# Mutating a nanobody against an L,D-TPase domain protein

The target is an L,D-TPase catalytic domain-containing protein from Enterobacterales.

Target sequence: MARLTFDGCAHTLSLLDSDGSIVDTWTAYNNVDRRATFKHISNGTYQIQDKSKPHSHPGDSEEGSYGTYGIIRFSYPGHPGVGVHSGQTHSRYKPGPEHPTMGCIRTTDEAMKKIKEHMAKSSLSTITVSNNSACSAMSATQKFENIYIPPGMNLI

Starting nanobody, numbered sequentially: QVQLQESGGGLVQAGGSLRLSCAASGTTFKRSEFGWYRQAPGKERELVASINPLGVANYADSVKGRFTISRDNAKNTVYLQMNSLKPEDTAVYYCAVLIYSSDGTTLTAKYWGQGTQVTVSS

Co-folded model of the target and the binder:
Amino acid sequence: MARLTFDGCAHTLSLLDSDGSIVDTWTAYNNVDRRATFKHISNGTYQIQDKSKPHSHPGDSEEGSYGTYGIIRFSYPGHPGVGVHSGQTHSRYKPGPEHPTMGCIRTTDEAMKKIKEHMAKSSLSTITVSNNSACSAMSATQKFENIYIPPGMNLI
Amino acid sequence: QVQLQESGGGLVQAGGSLRLSCAASGTTFKRSEFGWYRQAPGKERELVASINPLGVANYADSVKGRFTISRDNAKNTVYLQMNSLKPEDTAVYYCAVLIYSSDGTTLTAKYWGQGTQVTVSS
Repeated sequence: MARLTFDGCAHTLSLLDSDGSIVDTWTAYNNVDRRATFKHISNGTYQIQDKSKPHSHPGDSEEGSYGTYGIIRFSYPGHPGVGVHSGQTHSRYKPGPEHPTMGCIRTTDEAMKKIKEHMAKSSLSTITVSNNSACSAMSATQKFENIYIPPGMNLI
Repeated sequence: QVQLQESGGGLVQAGGSLRLSCAASGTTFKRSEFGWYRQAPGKERELVASINPLGVANYADSVKGRFTISRDNAKNTVYLQMNSLKPEDTAVYYCAVLIYSSDGTTLTAKYWGQGTQVTVSS
């Protein structure tokens, strides 16, 4: 099964194949509106709800809240309906992925199109959110939190 | 099949500079994440710097501000510019293609180059 990974410091969303190879990577933000009831998504791995295709809405468009291709929702405690989507492509205020959401991760229409195309061949299982609780001037420690190196693999 | 070939290592005096190159083939270069690792005698191989497909870089604390990782997608080449070199930087330097672990939480090296020796004399 395919997977998604989001890095809140790098501001990237990657699509992974079943062996962990990167299929593609796009700009994405979890820029949550300061008025939102929900905060930034905590680091963790969450089960994808819309495993085979994004959840579409009538009237979805690249200028709308969800973008052209709808939303890929995932199970997050206390925030029903949270997911990954595009939209706000030409907004006057922070166009595209940087545009605030009420909790969701926003990416590009290109990303959602390609993810949807991939989902038709291989369903999505999970999304992993990393570096989203604190993106600081802390050194490579944040990068090493994203890298698991088994004791025997780092030696040779 | 992925092949990585490092070059640009050598002997340099402390305070000097070197630029390492990693020519990659057999992978979709522009969609790959790359890392530079190093292994000093008697020590474990450690990540020095990494660069994702969008050009976002990360660095080990020991090299931050002195080393710069970059990529040239047109030449399928990753670079490590090493400035203000110290004797502690003496190691074999390896280029690697990074993939995510099976649970998607960590990046690990899947393909390695053969390495290039960097020796920094005092």

All structures here are computed, so every effect on binding is a prediction, not a measurement.

## Y to I at position 100, T to I at position 106

Do these CDR3 mutations bring stronger binding than the starting design's? No, predicted binding weakens sharply. Binder Y100 rests against target T5, L16 and I22 and shares a backbone hydrogen bond with G20, while binder T106 has no stable contact. The variant cannot be placed reliably. The lost ring is the likelier cause, though neither mutation is isolated.

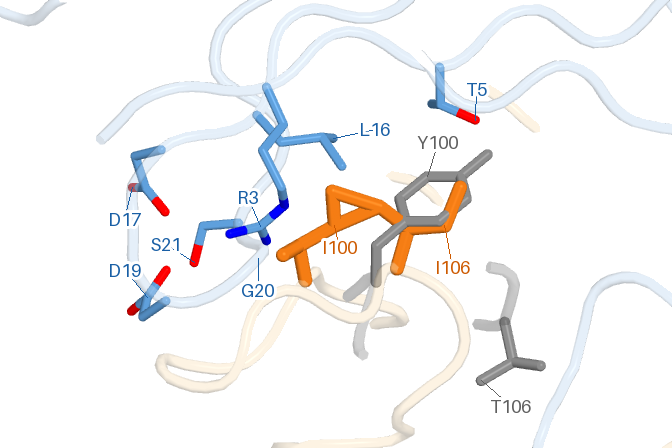
Y to I at position 100 and T to I at position 106 near target T5, L16 and G20, with old side chains gray, new ones orange and target residues blue. In every panel, a dashed line is a polar contact in that particular model; some don't hold up in repeat predictions, and the text doesn't count them.

## R to K at position 31, T to S at position 105

Does this pair strengthen the binder's hold? Yes, modelled binding improves, and both mutations are kept. In CDR1, K31 retains arginine's packing and salt bridge with target D24 but avoids its close approach to target K114, plausibly easing repulsion between positive charges. Binder position 105 only grazes the target before and after, but the pose shifts and either mutation could contribute.

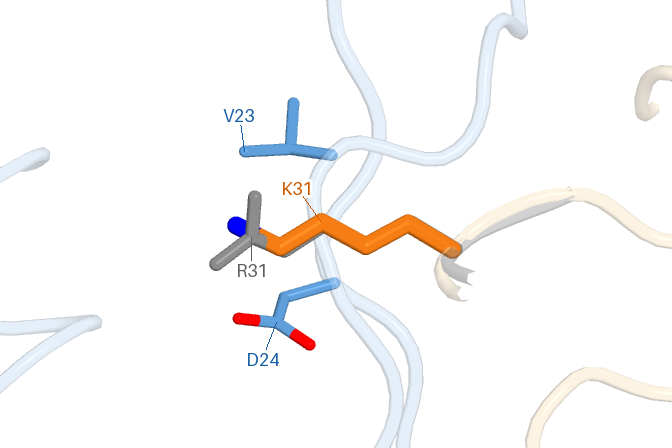
R to K at position 31 beside target V23 and D24.

## N to P at position 52, P to T at position 53

How does this CDR2 variant compare with the best design so far? It is predicted to fall far short. Binder N52 brushes target A10 and T12, and binder P53 leans on target T25. No dependable pose remains afterward, perhaps because moving the rigid proline reshapes the loop.

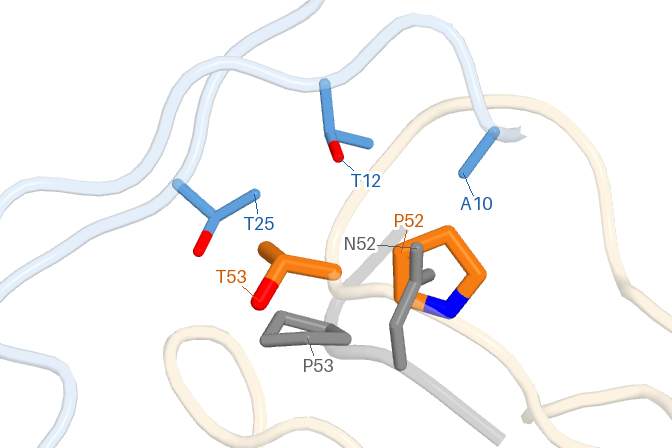
N to P at position 52 and P to T at position 53 near target A10, T12 and T25.

## Y to Q at position 100

Would glutamine here hurt how the binder sticks? Yes, it is predicted to hurt badly. The model no longer settles on a pose. Glutamine could still offer its backbone to target G20, so the likely problem is a flexible, polar side chain replacing the ring against target T5, L16 and I22.

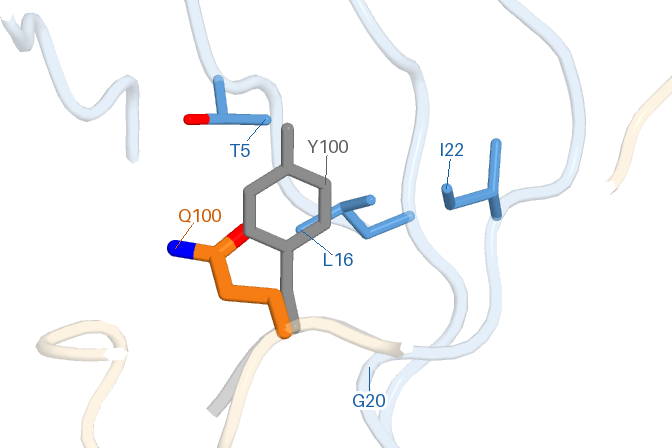
Y to Q at position 100, overlaid on the earlier pose, with target T5, L16, G20 and I22.

## E to L at position 33

Is binding preserved with leucine at this CDR1 site? It is preserved and improved in the prediction, so L33 is carried forward. Where glutamate only skims target I22, leucine packs against it. The pose adjusts, and binder K110 gains a hydrogen bond to target S21. Removing a charge beside a hydrophobic residue may matter as much as the added packing.

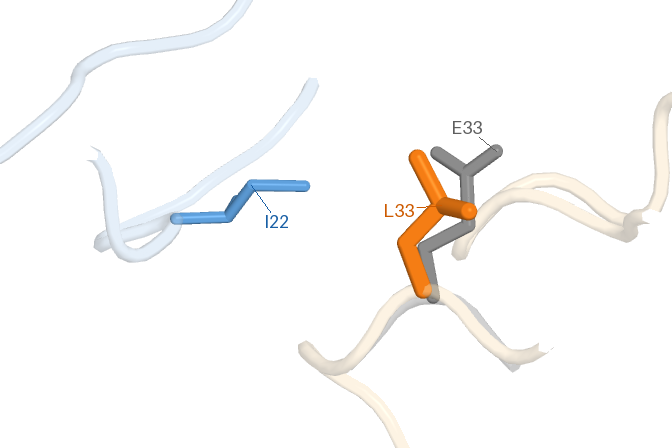
E to L at position 33 beside target I22.

## K to Y at position 31, Y to T at position 100

Does this pair bind more strongly than the best design so far? No, computed binding drops steeply, with no trustworthy pose. Tyrosine cannot reproduce lysine's salt bridge to target D24, and threonine is probably too small to cover target T5, L16 and I22. Either loss could be responsible.

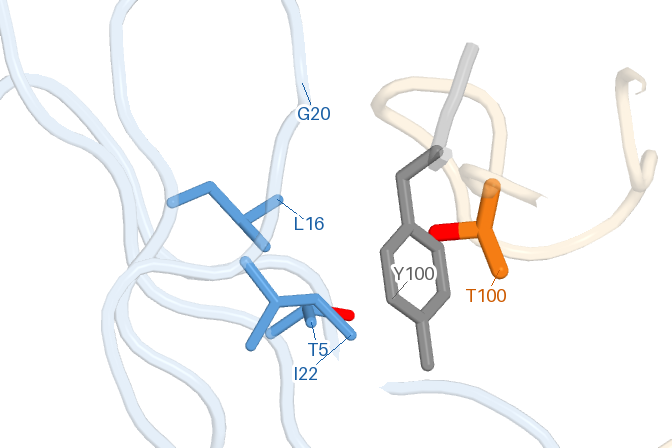
Y to T at position 100, overlaid on the earlier pose, with target T5, L16, G20 and I22.

## I to V at position 99, T to S at position 106

Do these smaller side chains tighten the hold? No, predicted binding gets much weaker. Binder I99 touches target G20 and S21, whereas valine reaches only S21 in a shifted pose. Binder position 106 has no lasting contact either way. These small differences do not explain so large a drop.

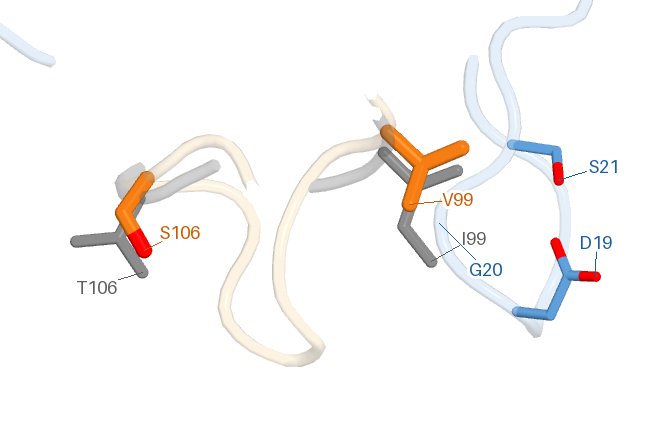
I to V at position 99 and T to S at position 106 with target D19, G20 and S21.

## K to R at position 31, S to T at position 105

How does restoring these starting residues affect the binder? It probably underperforms the best design so far by a wide margin. Binder R31 keeps the salt bridge to target D24 but again approaches target K114, consistent with charge repulsion. Binder T105 only grazes target T128. The pose also moves, costing binder K110 its hydrogen bond to target S21.

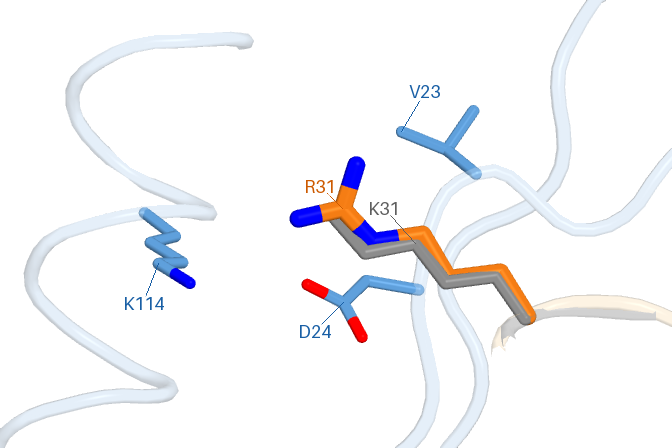
K to R at position 31 with target V23, D24 and K114.

## L to A at position 33, I to V at position 99

Would trimming both side chains hurt binding? No, it is actually predicted to help, and this becomes the best design so far. Binder A33 scarcely reaches target I22, binder V99 keeps target S21 but loses G20, and binder K110 loses its hydrogen bond to S21.

The contacts do not explain the gain, though a smaller residue at 33 may let the shifted binder seat better. Valine at 99 also appears in an earlier losing round, so the accompanying mutation seems to matter.

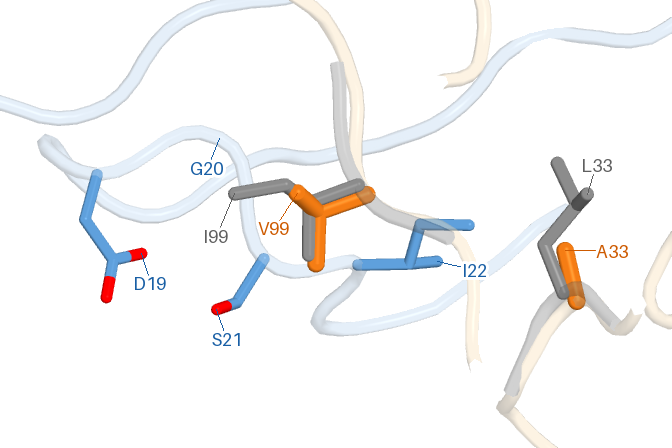
L to A at position 33 and I to V at position 99 near target G20, S21 and I22.

## S to G at position 102

Does glycine here bring stronger binding? No, predicted binding roughly matches the best design so far, and serine stays. The hydrogen bond to target R3 survives a change in pose, presumably because it uses the binder's backbone.

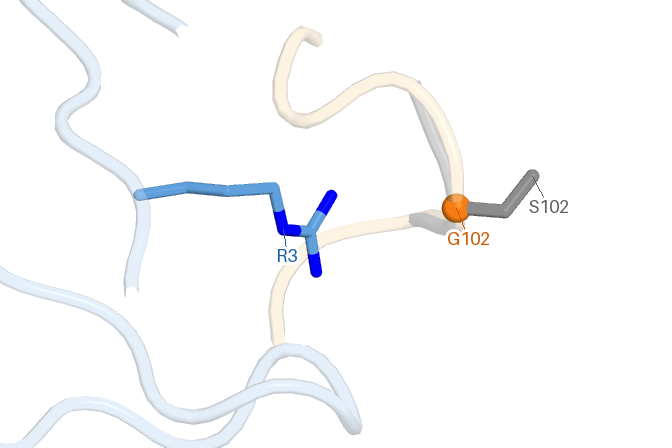
S to G at position 102 beside target R3.

## L to N at position 54

Does asparagine in CDR2 strengthen the hold? No, modelled binding is far weaker. Binder L54 lies across target T12, T25 and W26, all in strands, while the variant finds no convincing pose. Asparagine is similar in size but polar, suggesting that this patch needs hydrophobic packing.

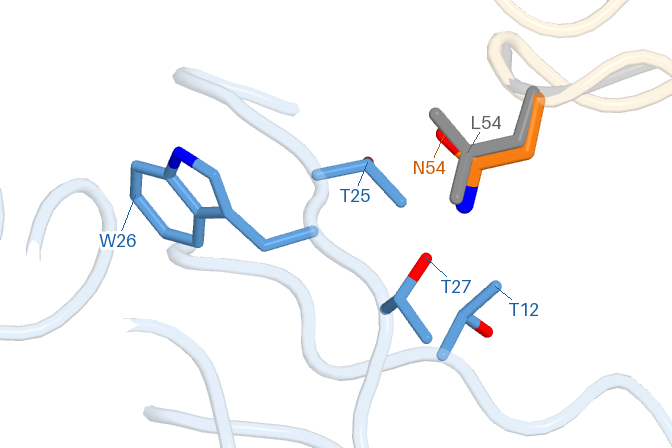
L to N at position 54, overlaid on the earlier pose, with target T12, T25, W26 and T27.

## S to E at position 102

How does glutamate here compare with serine? Binding probably stays about level, and serine is retained. A negative charge might be expected to pair with target R3, but the shifted model shows only the same backbone hydrogen bond.

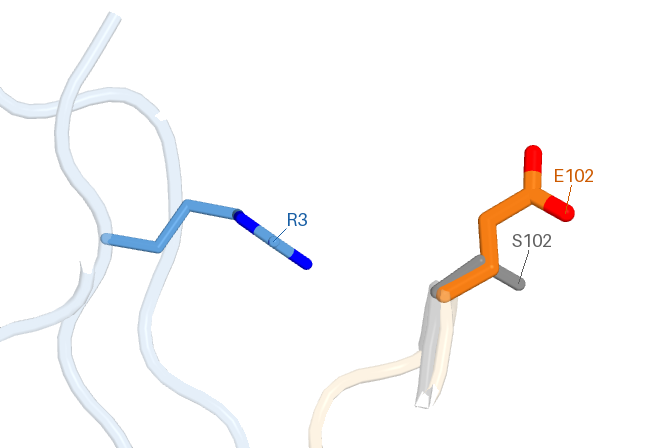
S to E at position 102 beside target R3.

## V to P at position 99, S to D at position 102

Would these CDR3 mutations hurt binding? Yes, the predicted damage is severe. Binder V99 sits against target S21 and binder S102 bonds to target R3, but the variant has no reliable placement. Since position 102 tolerates glycine and glutamate, suspicion falls on proline, which could distort the backbone beside binder Y100.

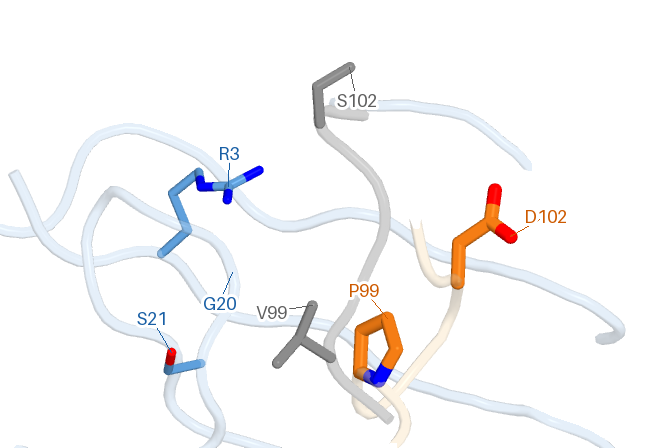
V to P at position 99 and S to D at position 102, overlaid on the earlier pose, with target R3, G20 and S21.

## L to E at position 107

Is binding preserved with glutamate at this CDR3 site? No, it is greatly reduced in the model. Leucine's light touch on target I22 disappears and the pose moves. So faint a contact hardly explains the drop, but a charge may be unwelcome here or may disturb the loop.

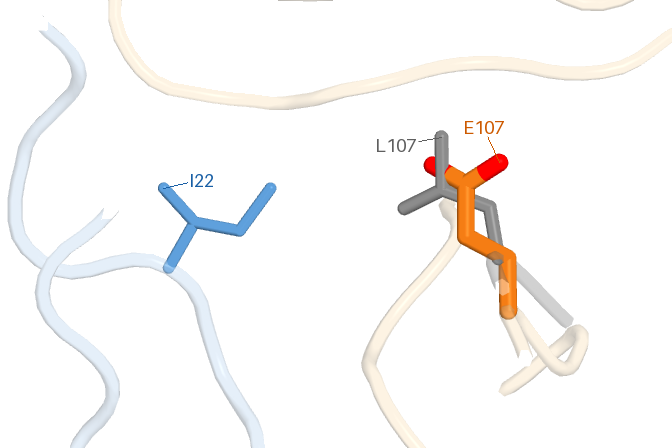
L to E at position 107 near target I22.

## A to Y at position 33

Does tyrosine here bring stronger binding than alanine? No, predicted binding weakens greatly. The ring presses on target I22, and binder L107 gains contact with target F144. However, binder K31, P53 and V99 lose their packing on target D24, I22 and S21, respectively. The bulky ring seems to lever the binder out of position.

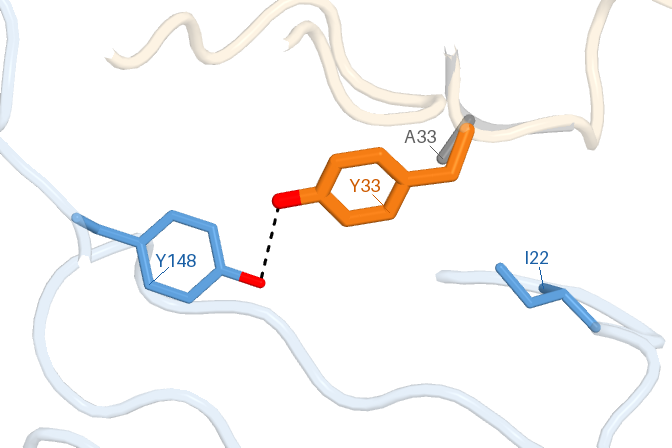
A to Y at position 33 with target I22 and Y148.

## L to F at position 107

Does phenylalanine here strengthen the hold? No, computed binding stays roughly where it was, so leucine remains. The pose shifts, yet both residues merely brush target I22. Together with the glutamate round, this suggests that hydrophobic character matters more here than exact shape.

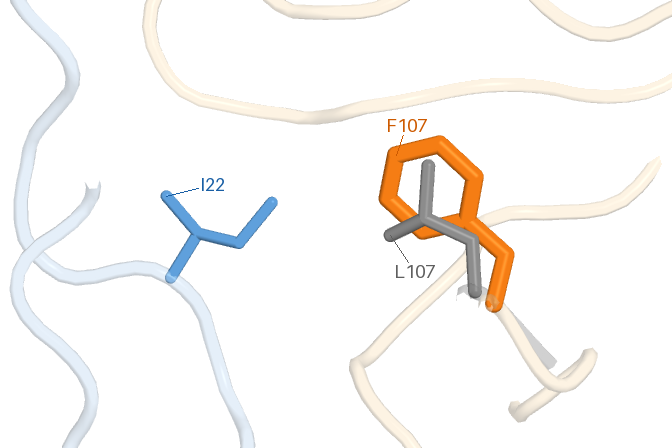
L to F at position 107 near target I22.

## Y to L at position 100

How does leucine here compare with the best design so far? It is predicted to do far worse. Tyrosine's fit against target T5, L16 and I22 gives way to an uncertain pose. With isoleucine, glutamine and threonine variants also faring poorly, the site appears to need tyrosine's broad ring, beyond hydrophobicity alone.

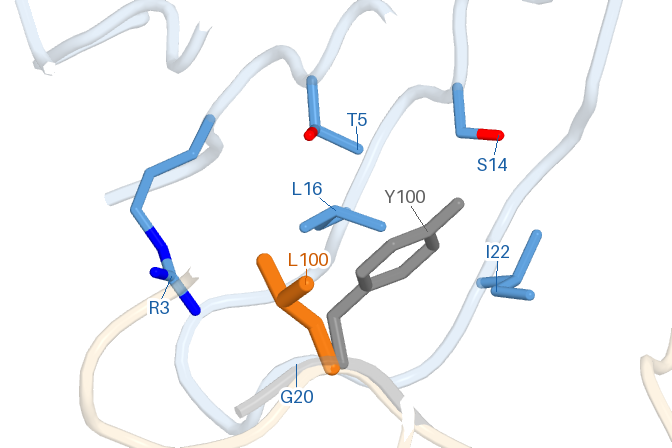
Y to L at position 100, overlaid on the earlier pose, with target T5, L16, G20 and I22.

## What this target wants from a binder

The best design overall carries K31, A33, V99 and S105 and is predicted to bind far better than the start, with a confidently modelled interface.

Final sequence: QVQLQESGGGLVQAGGSLRLSCAASGTTFKKSAFGWYRQAPGKERELVASINPLGVANYADSVKGRFTISRDNAKNTVYLQMNSLKPEDTAVYYCAVLVYSSDGSTLTAKYWGQGTQVTVSS

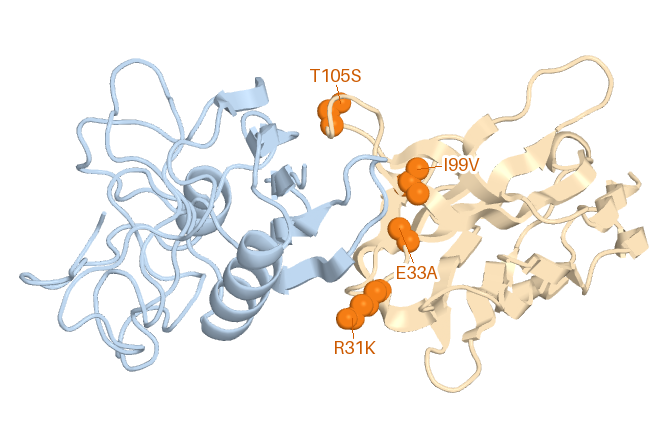
The final complex, with the target pale blue, the binder pale orange and side chains that differ from the start as orange spheres.

The predictions favor two binder anchors: tyrosine at 100 against target T5, L16 and I22, and hydrophobic leucine at 54 against target T12, T25 and W26. Binder K31 and K110 supply positive partners for target D24 and D19. Binder P53, V56 and V99 add nonpolar packing, while S102, D103 and G104 make backbone hydrogen bonds to target R3, T128 and T5.

On the binder, the models also prefer an uncharged, modestly sized residue at 33 and a hydrophobic one at 107, while 102 tolerates some variety. They disfavor replacing either anchor, tyrosine at 33 and glutamate at 107. On the evidence of paired mutations only, they also disfavor arginine at 31 and new prolines at 52 or 99.